Q: A glutamate on one strand of the target, a fatty acid binding protein, meets both CDR1 and CDR2 of a nanobody. How do the two proteins fit together around it?

The target is: MSLAGTYEYASNENYSEWLSAVGIPAEYVAKMVAAKPVLEVSQNGNVVTIKTVAGDKSFTNTIKLGEESKASLPGGVEYTVSLSQSGNTLKGTWAMGGKSGDACVEVTGSNLIQSMSLGGVKAKRVYNRK

The starting nanobody is: QLQLVETGGGLVKPGGSLRLSCVVSGFSILNFGMAWVRQAPGKELEWVSSINAARGATYYEDSVKGRFTISTDNAKNTLYLQMSSLKPEDTAVYYCARAFLYYGDFKFGHWGQGTQVTVSS

Backbone model:
């Protein structure tokens, strides 16, 4: 099983709480939580590419495993991640300004699960493999 | 908490130059898109220019391309608008704003009190 594939948004836990804790304005939190994107994931060696598609808009995050990478949330919100791979799981940390937490991307059978934390706030976004 | 403070406006003759500054506190301009917008007397707000400082991407409204340059000093958390070849139609209050550029909505969540630019003989 590989990370590569197309994944359709299914559900979340505490995503609005995490977005608020990192400092996303409430107006944009509502828009981000309501979005139902599709992820197009590919991997070439230690480079994982995640294209996020919502309607006619898209953006791409390119993650170089084992080093710090720049990444975007919807709306052009910028942060960094540092991830390493073990099987079908990417684990590490994210940072945004003076805040940081754990980050994980896991492919389990028919799902991709994004997890992120800040202090006691732990959020998940679940996608179904197409 | 969040503050965006614009300075650098003034009265200038046509063809002149001004540099606007916006000092940002409460968030990092490396994490959010930033923009300049303006409102001329009796007109609606008009987007002028935007920047994604983390990506080094800049965007300009057609009428200001080649005359205006948006930039940042990331260490000072400060946004700039260098204006040259100013025309009377550039007369407006200029606002610095935090911007979201992605979902088809070009929205400004927070902005400052503005600085007046007047281009007149």
């Amino acid at each position: 099983m590989s990370l590569a594939g197309t994944y359709e948004y299914a559900s979340n836990e505490n995503y609005s709480e995490w977005l608020s804790a990192v400092g996303i304005p409430a107006e944009y939190v509502a828009k981000m939580v309501a979005a139902k994107p599709v992820l197009e994931v590919s991997q070439n060696g230690n480079v994982v590419t995640i294209k996020t598609v919502a309607g006619d808009k898209s953006f791409t995050n390119t993650i170089k495993l084992g080093e710090e990478s720049k990444a975007s949330l919807p709306g052009g919100v910028e942060y960094t991640v540092s991830l390493s791979q073990s099987g079908n799981t990417l684990k590490g940390t994210w940072a945004m300004g003076g805040k940081s937490g754990d980050a994980c991307v896991e492919v389990t059978g028919s799902n991709l699960i994004q997890s992120m934390s800040l202090g006691g706030v732990k959020a998940k976004r679940v996608y179904n493999r197409k | 908490q969040l503050q965006l403070v614009e300075t650098g406006g003034g009265l200038v003759k046509p063809g002149g130059s001004l540099r606007l500054s916006c000092v940002v506190s409460g968030f990092s301009i490396l994490n959010f898109g930033m923009a300049w917008v303006r409102q001329a007397p009796g007109k609606e707000l008009e987007w002028v220019s935007s920047i994604n400082a983390a990506r080094g991407a800049t965007y300009y409204e057609d009428s200001v391309k080649g005359r205006f340059t948006i930039s940042t000093d990331n260490a000072k958390n400060t946004l700039y608008l260098q204006m040259s070849s100013l025309k009377p139609e550039d007369t407006a209050v200029y606002y610095c704003a935090r911007a979201f550029l992605y979902y088809g909505d070009f929205k400004f969540g927070h902005w400052g009190q503005g600085t007046q630019v007047t281009v007149s003989s």

A: Every structure and binding effect described here is computed, not measured. With residues numbered sequentially along each chain, not by an antibody scheme, that glutamate is Glu78. The binder's Asn31, Asn52, Ala54 and Arg55 gather around it. In CDR3, Phe100 rests against the target's Pro25, Tyr28, Gly75 and Val77, and Tyr102 lies beside the target's Pro74.

Q: What does the substitution N52T do in CDR2?

A: It is predicted to impair binding severely. Asn52 hydrogen-bonds to the target's Glu78, while the threonine variant has no reliable bound structure. Threonine is also polar, but may be too short to make that bond.

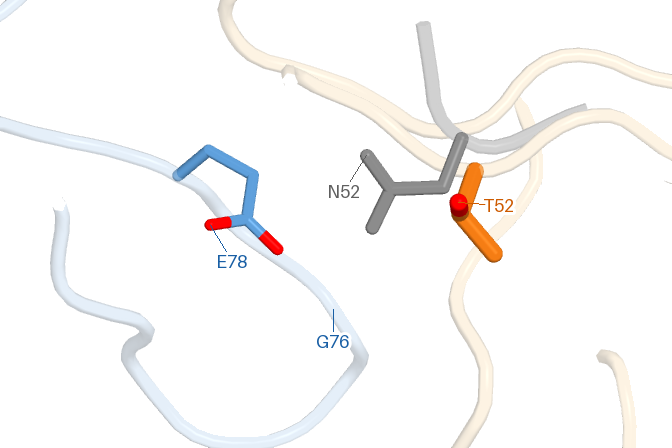
N52T overlaid on the earlier pose, with the old side chain gray, the new one orange, and target Gly76 and Glu78 blue. Here and below, any dashes link polar atoms that lie close in one sampled model; the text counts only contacts that most of the models share.

Q: And N52H+K107R?

A: A large loss of affinity is expected. The pair alters both a partner of target Glu78 and the binder's Lys107, which touches target Tyr28 near the like-charged Lys31. The variant cannot be placed with confidence, and the two effects cannot be separated.

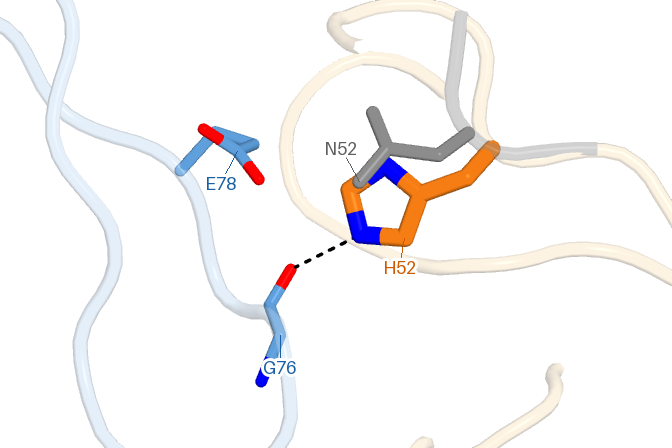
N52H beside the target's Gly76 and Glu78.

Q: What about R55K+Y102V?

A: This is predicted to impair binding greatly. Arg55 forms a salt bridge with target Glu78 and a hydrogen bond with Ser72, while Tyr102 lies against target Phe59, Pro74 and Gly75. Both replacements are shorter and may fall out of reach, though their contacts are uncertain.

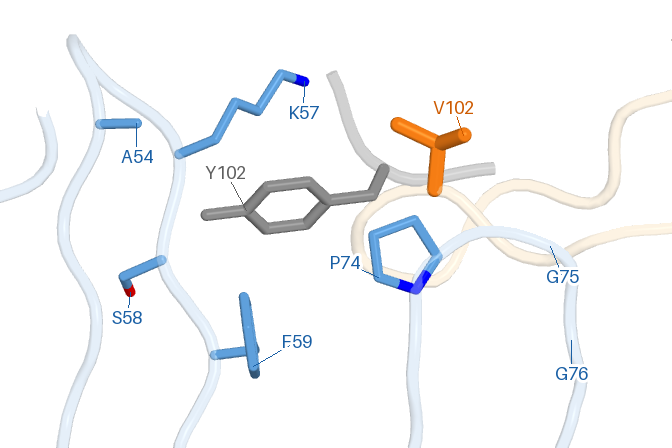
Y102V among target residues including Phe59, Pro74 and Gly75.

Q: How does N52G+Y102F fare?

A: It is expected to reduce affinity sharply, and no dependable complex emerges. Glycine removes the side chain that bonds to target Glu78, and phenylalanine keeps the ring of Tyr102 without its hydroxyl. Either loss could matter.

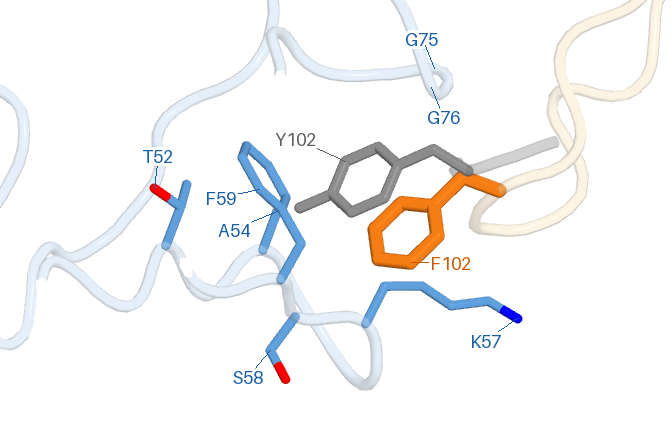
Y102F overlaid on the earlier pose, near target Lys57, Phe59 and Gly75.

Q: What happens with N52H+G104Y?

A: Binding is predicted to be badly impaired, with the new contacts unresolved. The binder's Gly104 only grazes target Lys57, but a bulky replacement could reshape CDR3. Every variant lacking Asn52 fares poorly, which also suggests that its amide suits target Glu78.

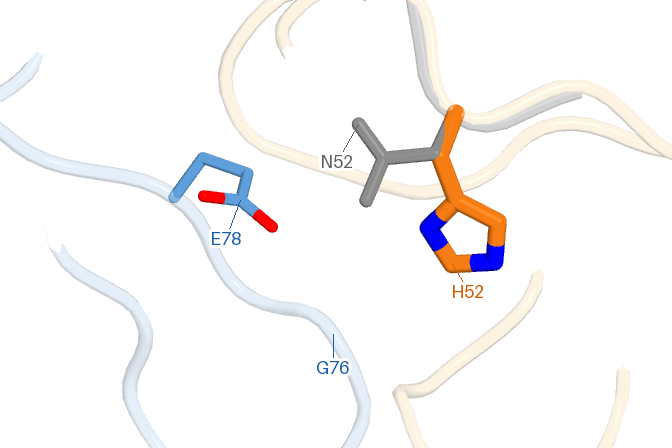
N52H superimposed on the earlier pose, with target Gly76 and Glu78.

Q: In CDR1, what does N31D+F32W do?

A: It is expected to reduce affinity greatly. Asn31 hydrogen-bonds to the backbone of target Glu78 and Gly97, and Phe32 sits against target Val77 and Met96. Aspartate may be repelled by Glu78, or tryptophan may be too large; there is no trustworthy pose to tell which.

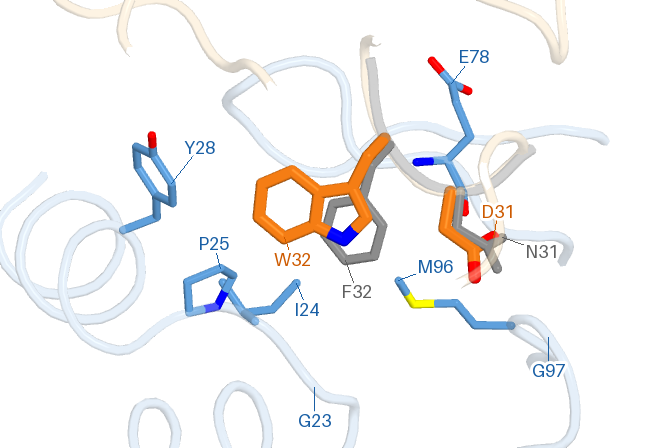
N31D+F32W overlaid on the earlier pose, near target Ile24, Glu78, Met96 and Gly97.

Q: And Y102W+G104P in CDR3?

A: The prediction is severely impaired binding, without a settled structure. A larger ring might not fit where Tyr102 meets target Phe59 and Pro74, and proline restricts a backbone that glycine leaves flexible.

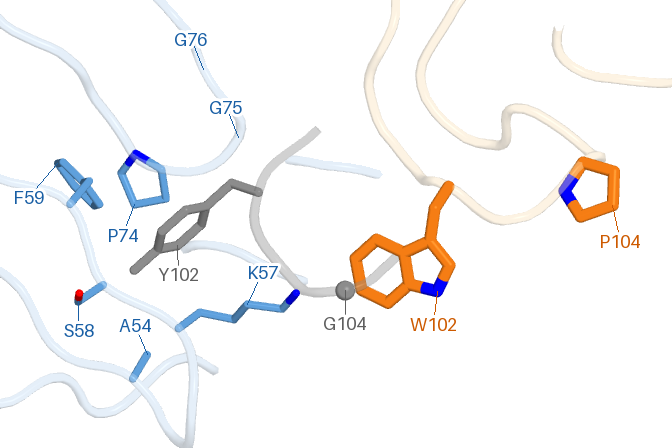
Y102W+G104P set on the earlier pose, near target Lys57, Phe59 and Pro74.

Q: What does R55K do alone?

A: Even alone, it is expected to reduce affinity steeply. Lysine keeps the positive charge, but its placement is uncertain. Arginine's broad guanidinium group probably matters because it can engage target Ser72 and Glu78 together.

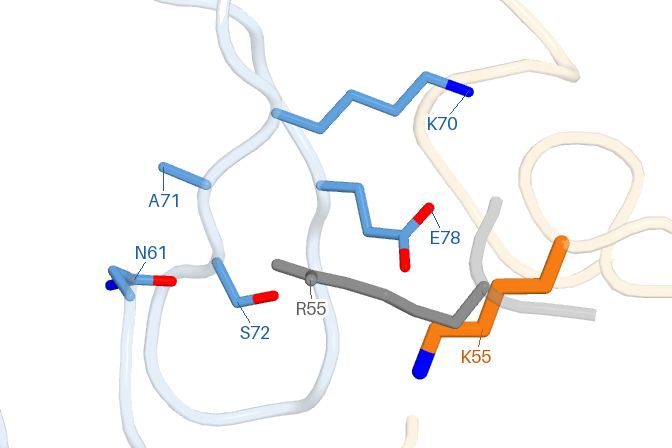
R55K with target residues including Lys70, Ser72 and Glu78.

Q: How about Y103V?

A: This is predicted to impair binding heavily, so the starting sequence remains the best design so far. Tyr103 only brushes the target's Ala35, Ala54, Lys57 and Pro74, and the variant has no reliable pose. The contacts do not explain so large an effect.

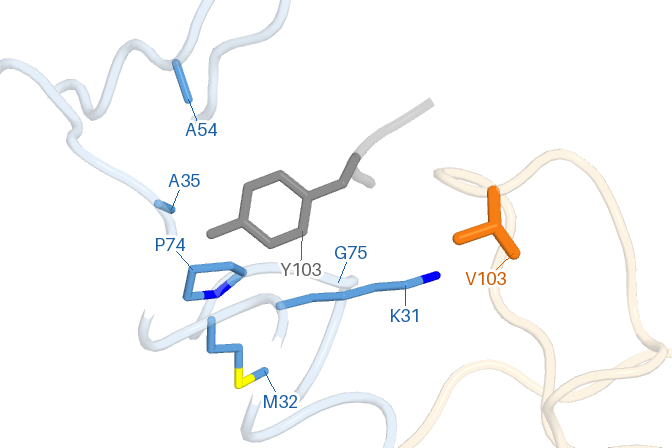
Y103V overlaid on the earlier pose, near target Ala35, Ala54 and Pro74.

Q: What comes of G33L+G109M?

A: The pair is predicted to improve binding, and both substitutions carry forward in the best design so far. Gly109 in CDR3 has no lasting target contact, whereas methionine reaches target Pro25, a plausible hydrophobic match. In CDR1, Gly33 skims target Gly76, and leucine skims both Gly75 and Gly76. Neither substitution can be credited separately.

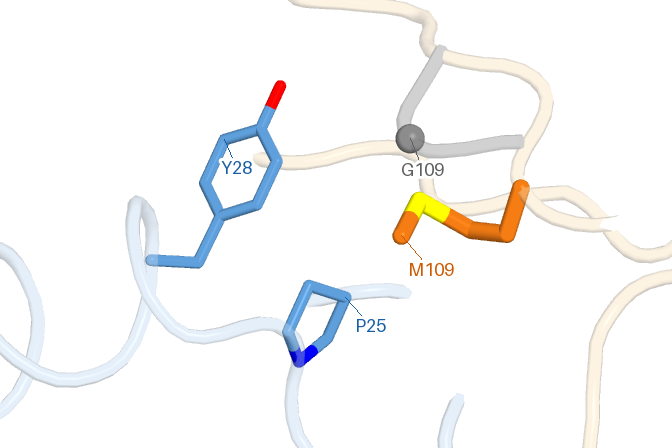
G109M beside the target's Pro25 and Tyr28.

Q: On that background, what does Y102K+Y103R do?

A: Affinity is expected to be greatly reduced. In this background Tyr102 nestles against target Tyr28, Lys31, Met32 and Pro74, and Tyr103 against target Lys57. The new arrangement is uncertain, but trading aromatic rings for positive charges near those lysines probably costs packing and adds repulsion.

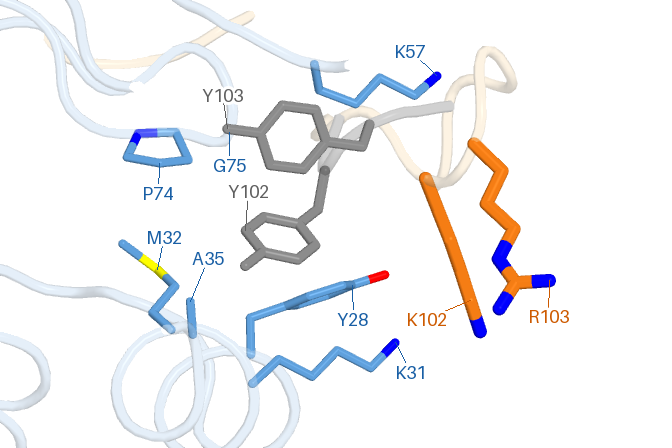
Y102K+Y103R overlaid on the earlier pose, near target Tyr28, Lys31, Met32 and Lys57.

Q: And L101N?

A: It is expected to enhance affinity greatly, and joins the best design so far. Leucine and asparagine make the same backbone hydrogen bond to target Gly75. Elsewhere, the binder's Tyr103 gains contact with target Ala54 and Pro74, although its Lys107 comes close to the like-charged target Lys31. A polar side chain may suit this spot or help CDR3 settle, but the residue's own contacts do not explain the gain.

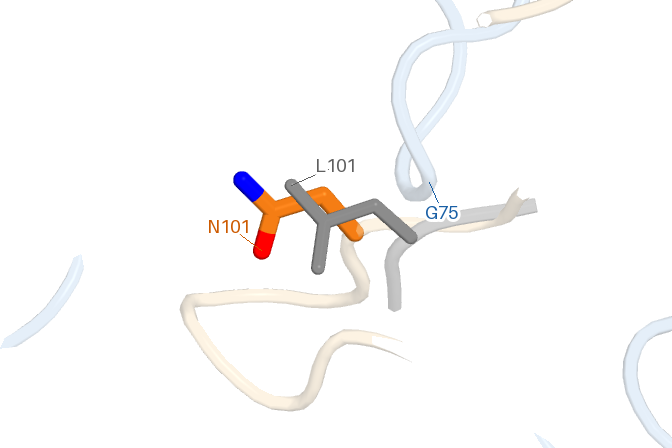
L101N next to the target's Gly75.

Q: What is the effect of S28G+Y102Q?

A: It is predicted to impair binding severely. The binder's Ser28 has only a faint contact with target Gly97 to lose. Gln102 still touches target Tyr28 and Lys31, but lacks tyrosine's contacts with Met32, Pro74 and Gly75 and its hydrogen bond to the Lys31 backbone. The binder's Arg98, Tyr103 and Met109 also lose contacts. The missing ring seems the likelier cause, though this trial does not isolate it.

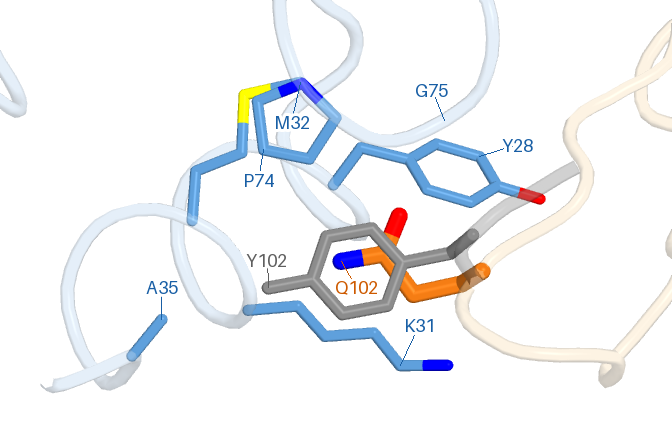
Y102Q among target residues including Tyr28, Lys31, Met32 and Pro74.

Q: How does F32Y+F106W compare?

A: Binding is predicted to improve, making this the best design so far. Tyr32 keeps phenylalanine's contacts with target Val77 and Met96, touches Gly23 in place of Ile24, and hydrogen-bonds to the Val22 backbone, presumably through its hydroxyl. Neither residue at binder position 106 holds a target contact. The binder's Asp105 trades a salt bridge with target Lys31 for a hydrogen bond to Tyr28, which binder Lys107 now touches too, while Tyr103 leaves target Ala54 and Phe59. The hydroxyl is a plausible explanation, but Trp106 could contribute indirectly.

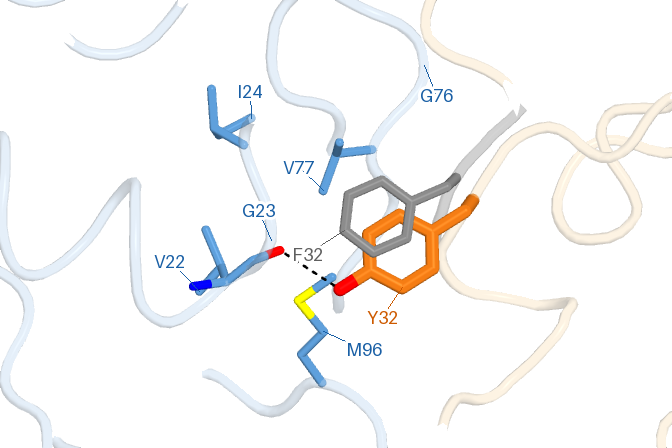
F32Y with target residues including Val22, Gly23, Val77 and Met96.

Q: What about N31H+F100L?

A: Together they are expected to reduce affinity sharply. His31 preserves asparagine's hydrogen bonds to target Glu78 and Gly97. Leu100 retains target Pro25, Tyr28 and Gly75 but loses Ile24, Pro74 and Val77, and the binder's Tyr32, Tyr102 and Tyr103 each lose some packing. That points to leucine underfilling the space, without clearing histidine.

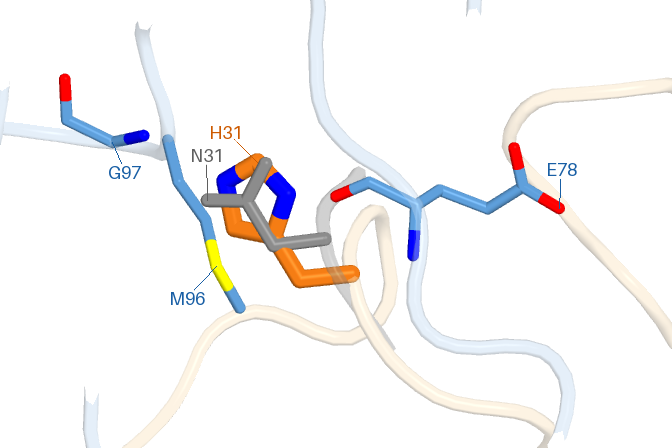
N31H beside the target's Glu78, Met96 and Gly97.

Q: What does N101D do?

A: Predicted affinity is essentially unchanged, so Asn101 stays. Aspartate keeps the backbone bond to target Gly75, and the binder's Leu33 gains one to target Gly76. Position 101 appears to accept a small polar side chain, whether neutral or negative.

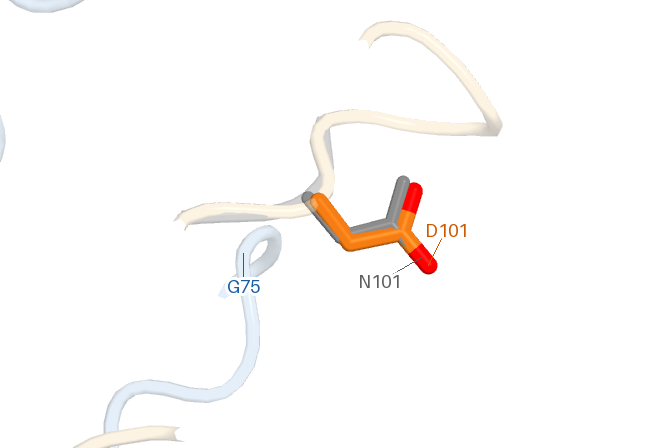
N101D next to the target's Gly75.

Q: And F100W?

A: It is predicted to impair binding greatly. Tryptophan keeps most of phenylalanine's contacts but loses target Pro74. The binder's Tyr103 also leaves Pro74 and its Tyr32 leaves target Gly23, although Asp105 regains its salt bridge to target Lys31. The larger ring may nudge its neighbours out of place.

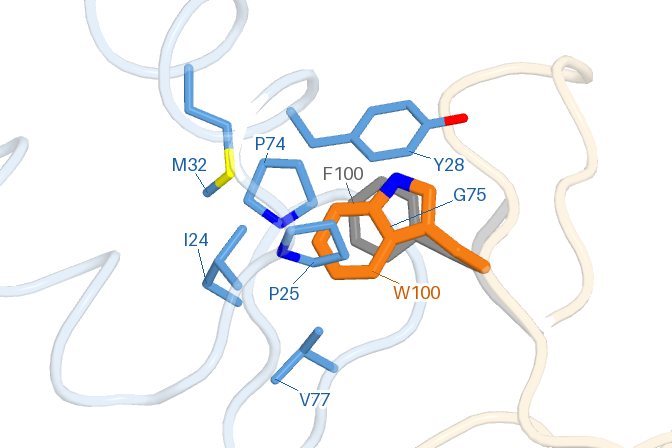
F100W among target residues including Ile24, Pro25, Tyr28, Pro74 and Val77.

Q: Which design is best overall?

A: The one carrying F32Y+G33L+L101N+F106W+G109M. It is expected to have much higher affinity than the start, and its interface is modelled with confidence.

Its sequence is: QLQLVETGGGLVKPGGSLRLSCVVSGFSILNYLMAWVRQAPGKELEWVSSINAARGATYYEDSVKGRFTISTDNAKNTLYLQMSSLKPEDTAVYYCARAFNYYGDWKFMHWGQGTQVTVSS

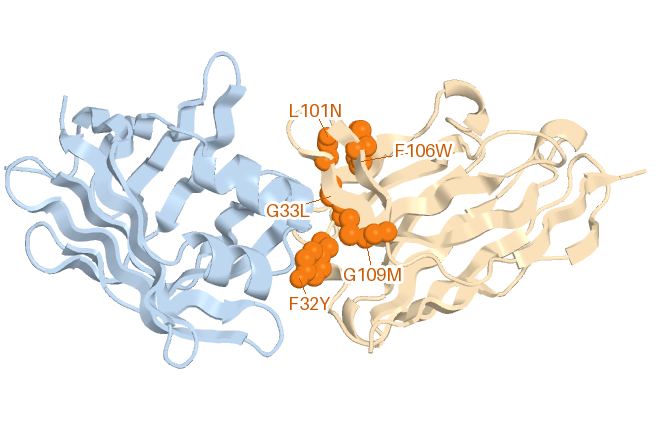
The whole final complex, with the target pale blue, the binder pale orange, and side chains that differ from the start as orange spheres.

Q: So what does this target want from a binder?

A: The predictions favor precise polar partners around target Glu78: asparagine at binder position 52, arginine at 55, and hydrogen bonds from Asn31 to the target backbone. Beside them, they favor aromatic rings of a particular size: Phe100 against target Pro25, Tyr28 and Val77, Tyr102 against target Met32 and Pro74, and Tyr103 near target Lys57. Position 101 bonds through its backbone and does better with asparagine or aspartate than with leucine. Tyr32 reaching the target's Val22 backbone and Met109 covering target Pro25 also look useful, though each arrives with a second substitution.

The predictions disfavor replacing Asn52, treating lysine as a stand-in for Arg55, making Phe100 larger or probably smaller, and giving up the tyrosines at 102 and 103, whether for smaller side chains or for positive charges near the target's lysines.